# Side-chain choices for a minibinder against a response regulatory domain

How do you cover a small nonpolar patch when it is surrounded by carboxylates and exposed loop backbone? That is the problem at this site on a response regulatory domain-containing protein from Bacteroidota. Proline, leucine and isoleucine offer surface to bury, while the neighbouring polar groups need either water or a partner.

Target sequence: MDTGNKPHKNSIAFINDKSPLIDIICNDLTASGIEILFRSENIQDGLTQLSALTELPKAIIIDLNFEDKNVLAQVRELKAKYPSIRLIGYGDIDDTDETVQALTEIGIKSYLPIGSDADDFKRVIEKV

Starting binder, 64 residues in three helices: MMRRLRRLIDQVLRKHGYTPRAFRHIVNLLVFYRRRARKAGDEESIRQIEELFVELAAAVRAAQ

The two are predicted to dock like this:
Amino acid sequence: MDTGNKPHKNSIAFINDKSPLIDIICNDLTASGIEILFRSENIQDGLTQLSALTELPKAIIIDLNFEDKNVLAQVRELKAKYPSIRLIGYGDIDDTDETVQALTEIGIKSYLPIGSDADDFKRVIEKV
Amino acid sequence: MMRRLRRLIDQVLRKHGYTPRAFRHIVNLLVFYRRRARKAGDEESIRQIEELFVELAAAVRAAQ
Repeated sequence: MDTGNKPHKNSIAFINDKSPLIDIICNDLTASGIEILFRSENIQDGLTQLSALTELPKAIIIDLNFEDKNVLAQVRELKAKYPSIRLIGYGDIDDTDETVQALTEIGIKSYLPIGSDADDFKRVIEKV
Repeated sequence: MMRRLRRLIDQVLRKHGYTPRAFRHIVNLLVFYRRRARKAGDEESIRQIEELFVELAAAVRAAQ
């Protein structure tokens, strides 16, 4: 889509295991004017896609799988390489969980719980 | 609502099988649609979704 000379301010990316629910949310976000620069299935693929971009997304939504023992190291690497990108976690969030506390210390600024719809995503994305 | 939800659950199961990955996606779908049903006051959909949660719990136990 050609938007002329005005840059789009609300650009994001998703890092998520393939899910028809995230397809629905992404379609709704796009319909409301949020640009999705890429979707990737894991942080490593996301890092590869980020390295090819000329403009970085304002935020990345990360579908957190707390059973993945490498999640802390992967998020730490993403934040270290791209410190200006706001990281937003999505998932079954328990703020007493040591892994969630560690992710917040690394730099995940906001969390979206399971059940969040496109309006909830928009509110968090637009706060940045 | 309920026809689309059941179709999406079937898609997840066909793609991932009866696995923890599939169950996580199904939980997310059930929570999302239950919130919508509650906002709409759709008591029949709420009841059917609660039944699907019970069925999912049984499937998780059977997969262990």

Binder helix 1 rests against target P20 and I24. Helix 2 covers target L21 and I114, with arginines reaching target D17 and D120.

Every structure and effect here is a prediction, with no binding measurements behind it. Each trial mutates the reference, meaning the best design so far. Residues belong to the binder unless labelled as the target's.

## Trial 1

F to A at position 32 with R to Q at position 35 is predicted to impair binding severely. In the reference, F32 lies against target L21 and D117, while R35 hydrogen-bonds to the target G115 backbone and pairs with target D120. The variant has no reliable placement, plausibly because ring and charge disappear together.

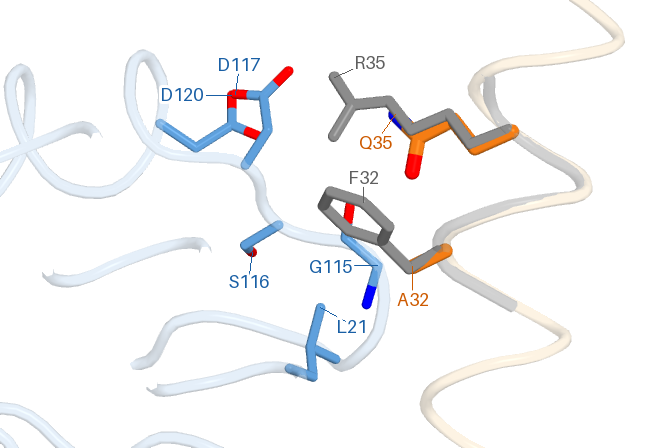
F to A at position 32 and R to Q at position 35 (old gray, new orange), overlaid on the reference pose near target L21 and D120 (blue). Throughout, dashed lines are the polar contacts of just the one model drawn; the text goes by what most predictions agree on, which may be fewer bonds.

## Trial 2

Changing V to P at position 31 and A to S at position 63 is predicted to impair binding greatly. V31 contacts target I114, whereas A63 has no lasting contact. No dependable complex emerges, and proline is the likelier cause, since it interrupts backbone hydrogen bonding within helix 2.

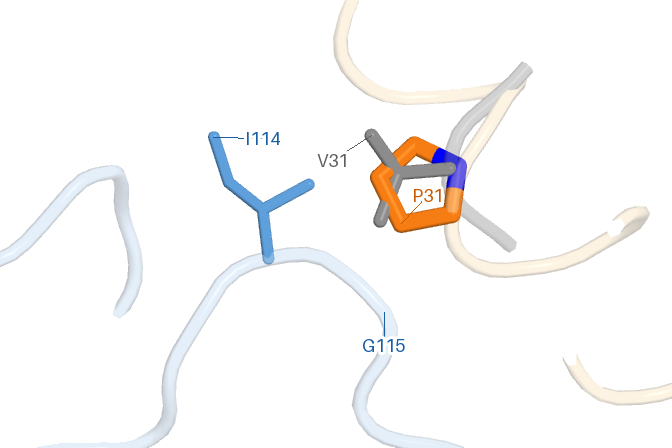
V to P at position 31, overlaid on the reference pose beside target I114 and G115.

## Trial 3

Two mutations, L to Y at position 8 and L to F at position 29, are predicted to impair binding. These leucines meet target P20 and L21, respectively. Rigid aromatic rings may fit that space less well, though the variant's position is too uncertain to tell.

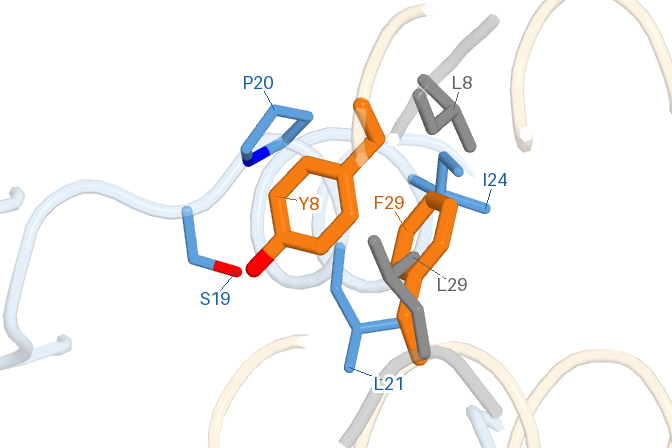
L to Y at position 8 and L to F at position 29, near target P20 and L21.

## Trial 4

V to Y at position 27 with F to Y at position 32 is predicted to improve binding greatly. Y27 grazes target D92 and I114, where valine has no steady contact, and Y32 keeps phenylalanine's contacts with target L21 and D117. A ring tipped with a hydroxyl may suit these mixed nonpolar and acidic surroundings, but such modest contact changes neither explain the size of the gain nor single out one mutation. Both carry forward in the new reference.

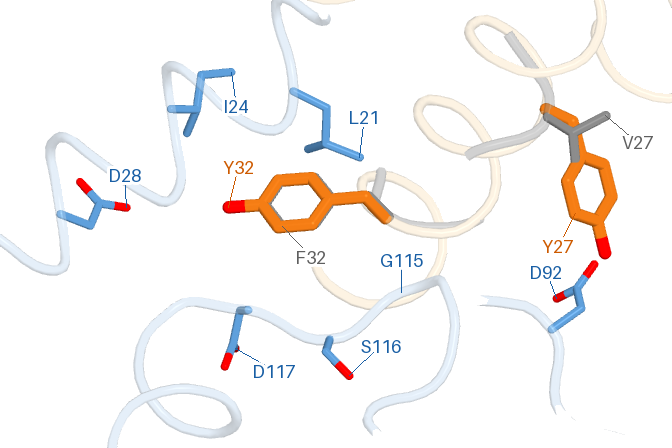
V to Y at position 27 and F to Y at position 32, with target L21, D92 and D117.

## Trial 5

Combining L to F at position 29 with Y to G at position 32 is predicted to impair binding sharply. Both positions lose their steady contacts, including those with target L21, and the binder sits differently. Glycine removes the ring and favors helices poorly, and phenylalanine apparently cannot compensate.

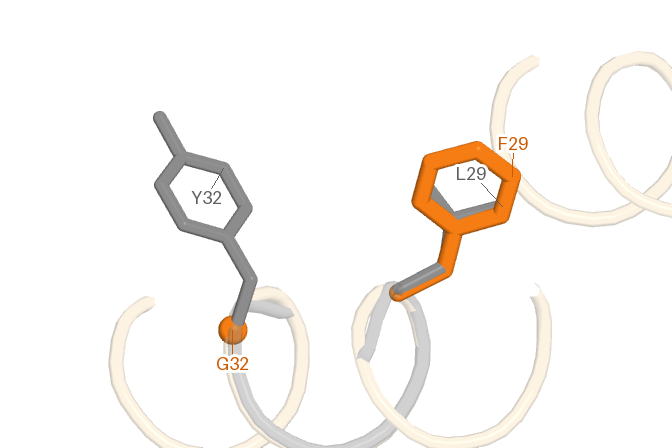
L to F at position 29 and Y to G at position 32, with the old binder laid onto the new pose.

## Trial 6

Y to L at position 32 plus R to E at position 35 is predicted to impair binding heavily. No convincing arrangement is found. Leucine lacks the flat ring that meets target L21 and D117, and glutamate would put a negative charge near target D120, arginine's salt-bridge partner.

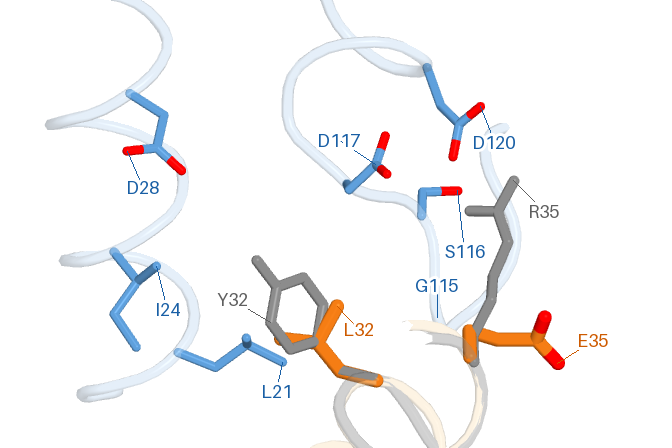
Y to L at position 32 and R to E at position 35, overlaid on the reference pose near target L21 and D120.

## Trial 7

Here R to M at position 24 and V to L at position 31 are predicted to impair binding substantially. R24 skims target D17, D63, N65 and E67, so its charge may help even without close contact. Leucine could also fit target I114 less neatly than valine. Without a trustworthy complex, both ideas remain tentative.

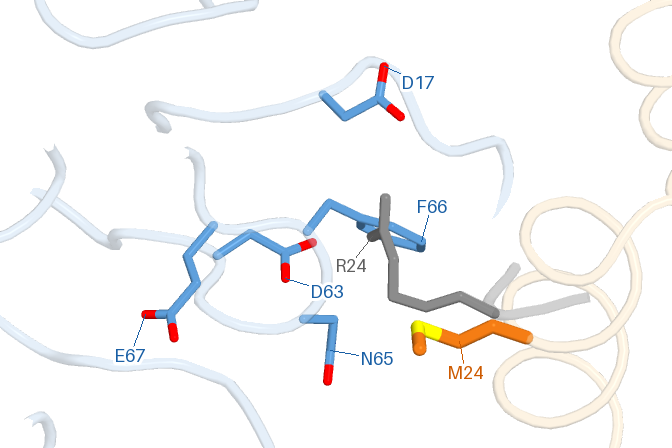
R to M at position 24, beside target D17, D63, N65 and E67.

## Trial 8

Mutating H to E at position 16 and L to N at position 29 is predicted to impair binding severely. H16 only brushes target K18, while L29 sits against target L21. The variant's placement is unresolved, but a polar amide facing that leucine seems costly.

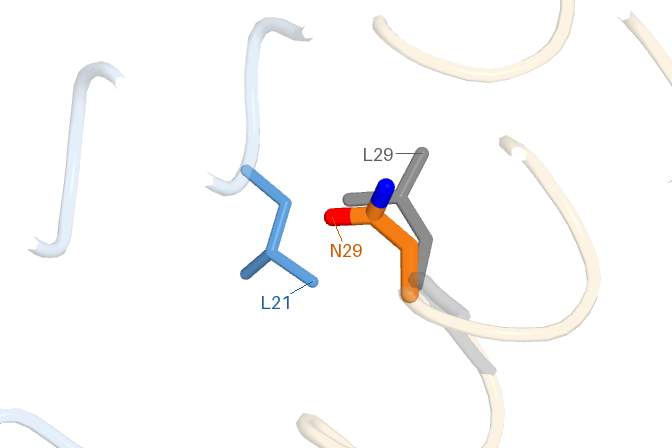
L to N at position 29, superimposed on the reference pose by target L21.

## Trial 9

Together, Y to N at position 27 and Y to H at position 32 are predicted to impair binding greatly. Asparagine has less reach toward target D92 and I114, and histidine offers target L21 a smaller, more polar ring. Either could explain why no clear binding mode appears.

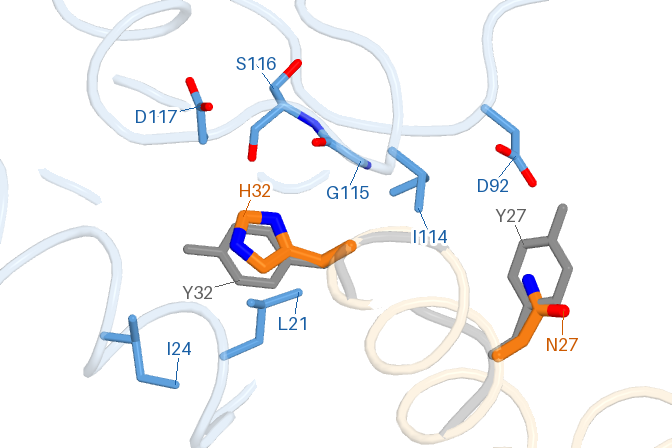
Y to N at position 27 and Y to H at position 32, overlaid on the reference pose near target L21, D92 and I114.

## Trial 10

Q to G at position 11 with V to N at position 12 is predicted to impair binding strongly. V12 rests on target P20, which Q11 touches lightly. The variant finds no settled position, perhaps because asparagine spoils a nonpolar contact while glycine loosens helix 1.

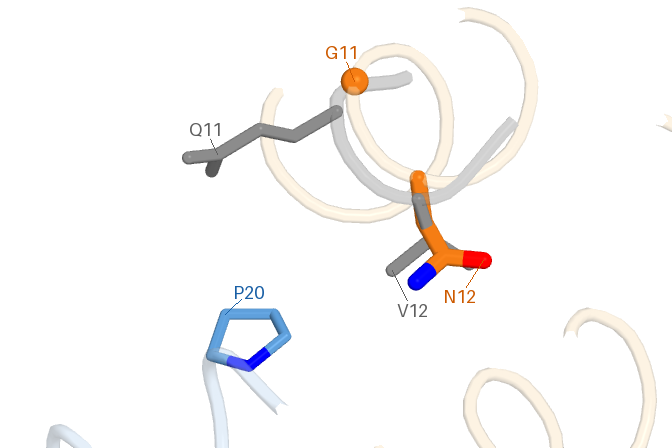
Q to G at position 11 and V to N at position 12, overlaid on the reference pose at target P20.

## Trial 11

Swapping H to R at position 25 and R to N at position 35 is predicted to impair binding sharply. H25 hydrogen-bonds to target D17 and the target K18 backbone, where arginine may be too long. Asparagine cannot keep the salt bridge to target D120. The modelled complex is too uncertain to separate these effects.

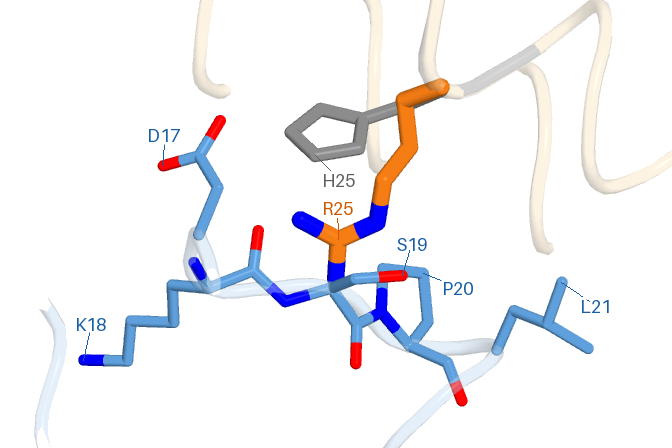
H to R at position 25, superimposed on the reference pose by target D17, K18 and S19.

## Trial 12

R to L at position 24 and R to E at position 35 are jointly predicted to impair binding severely. Both arginines face acidic surface, around target E67 and D120 respectively. Removing one charge and reversing the other probably sets up repulsion, and the binder cannot be placed reliably.

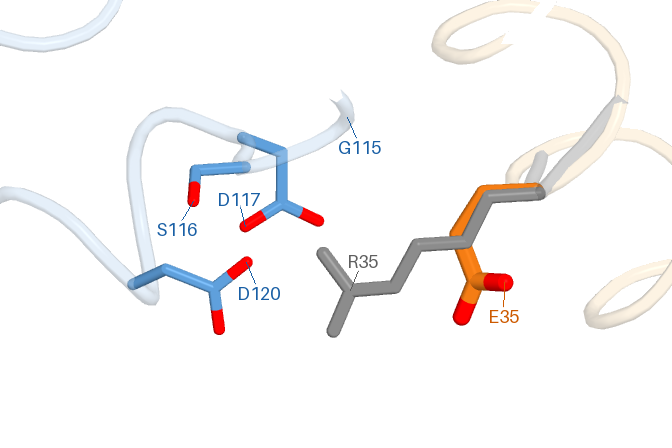
R to E at position 35, overlaid on the reference pose near target D117 and D120.

## Trial 13

Changing H to Q at position 25 and Y to F at position 33 is predicted to improve binding substantially. Q25 keeps the hydrogen bond to the target K18 backbone and the contact with target S19, but gives up target D17. F33, like the tyrosine, only grazes target I24. A flexible amide may suit the loop better, although the contacts do not account for the gain. Both mutations enter the reference.

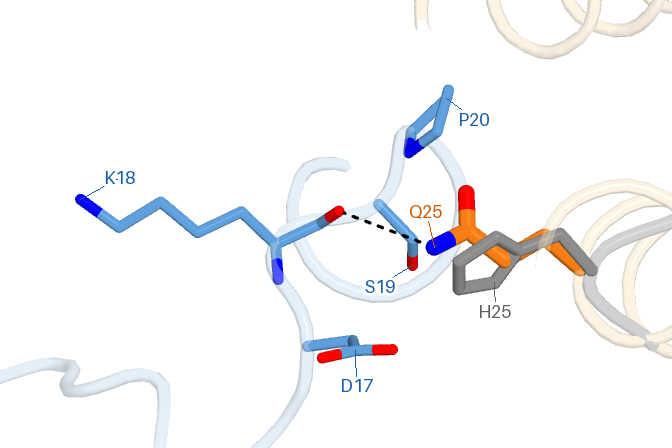
H to Q at position 25, with target D17, K18 and S19.

## Trial 14

Q to T at position 25 plus N to L at position 28 is predicted to impair binding heavily. T25 loses the target K18 hydrogen bond and target S19 contact, merely brushing target P20. L28 still meets target I114, so threonine's shorter reach looks like the larger problem.

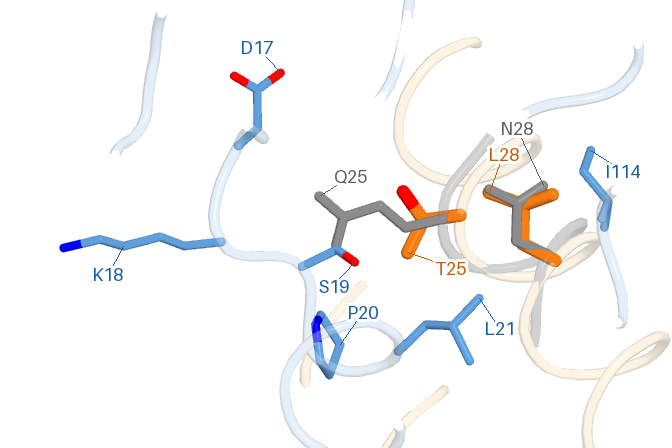
Q to T at position 25 and N to L at position 28, near target K18, P20 and I114.

## Trial 15

The pairing of R to E at position 4 and F to P at position 33 is predicted to impair binding greatly. R4 lies along target I24, which F33 scarcely reaches. Glutamate offers less nonpolar length, and proline may distort helix 2, but no dependable structure settles the matter.

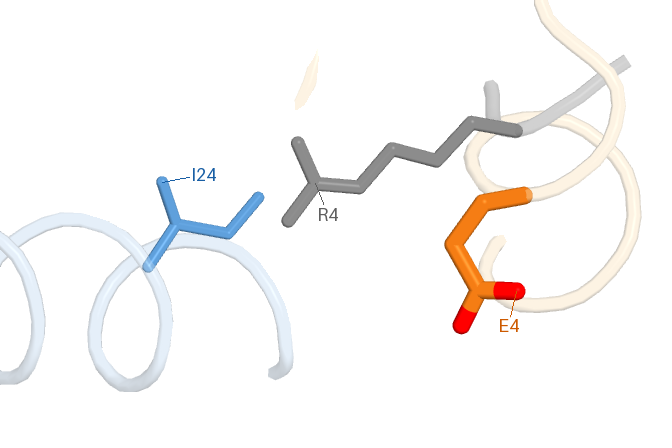
R to E at position 4, overlaid on the reference pose beside target I24.

## Trial 16

L to K at position 29 with K to R at position 39 is predicted to impair binding severely. The variant's placement is uncertain. Arginine could in principle preserve the K39 salt bridge to target D117, so suspicion falls on the charge replacing leucine against target L21.

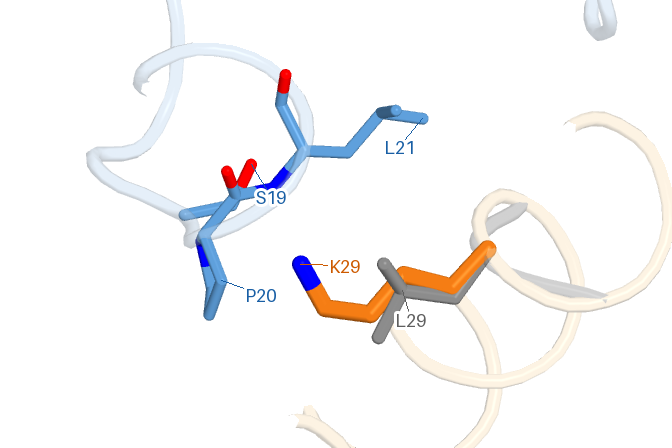
L to K at position 29, superimposed on the reference pose near target P20 and L21.

## Trial 17

Mutating L to F at position 8 and N to L at position 28 is predicted to impair binding. F8 engages target P20 and I24 more fully, and L28 adds target L21 while keeping target I114. Y27 and L29 also gain contacts, while Y32 loses target S116. The contacts leave the decline largely unexplained, a reminder that more packing need not mean a better fit.

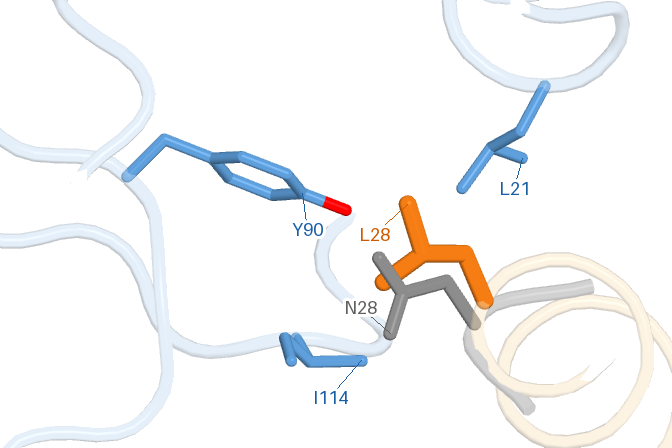
N to L at position 28, with target L21, Y90 and I114.

## Trial 18

N to D at position 28 with R to N at position 35 is predicted to leave binding about unchanged. D28 still contacts target I114, and N35 keeps the target G115 backbone hydrogen bond without the target D120 salt bridge. Y32 trades target S116 for target I25, Y27 settles onto target I114, and V31 reaches target G115. These adjustments may offset the lost ion pair. Neither mutation is kept.

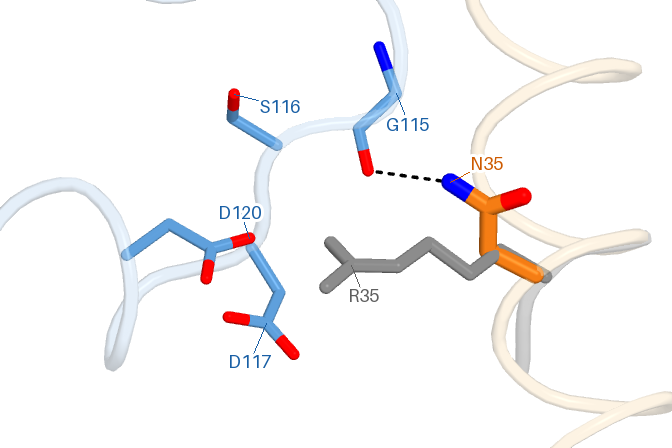
R to N at position 35, beside target G115 and D120.

## Trial 19

Combining N to W at position 28 with Y to V at position 32 is predicted to impair binding sharply. Tryptophan may crowd target I114, and valine is probably too small to replace tyrosine across target L21, G115, S116 and D117. No credible complex results.

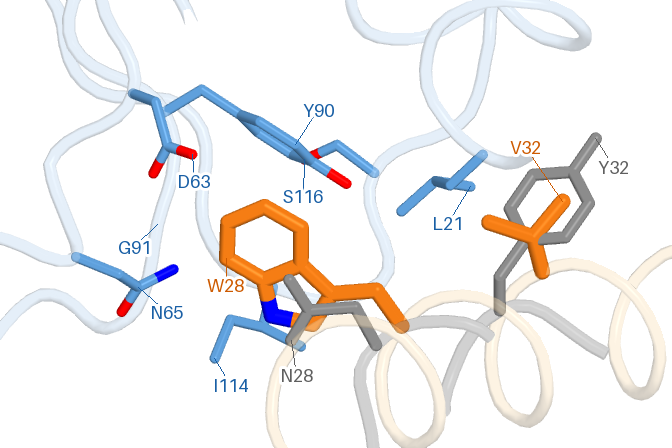
N to W at position 28 and Y to V at position 32, near target L21, I114 and S116.

## What this target wants

The best design comes from trial 13 and carries Y27, Y32, Q25 and F33, which together are predicted to improve binding greatly over the start.

Its sequence: MMRRLRRLIDQVLRKHGYTPRAFRQIYNLLVYFRRRARKAGDEESIRQIEELFVELAAAVRAAQ

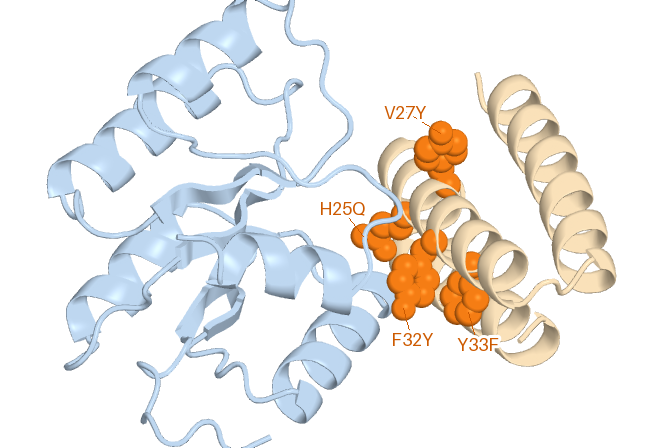
The final complex, with the target pale blue, the binder pale orange and side chains that differ from the start as orange spheres.

The predictions favor an interface carried by helix 2: leucine at 29 against target L21, tyrosine at 32 spanning that residue and the neighbouring loop, and compact side chains at 28 and 31 against target I114. On helix 1, R4 and V12 cover target I24 and P20. Y27 and F33 are peripheral, and their individual value is unresolved.

Around this core, the models favor glutamine at 25 to reach the target K18 backbone, with R21 and K39 pairing with target D17 and D117. Position 35 appears to want a hydrogen-bond donor for target G115, while its salt bridge is dispensable in at least one combination.

They disfavor proline in helix 2, glutamate at 35, small residues at 32, and polar or aromatic replacements at 29. Because every trial changes two residues, these preferences are inferred from pairs.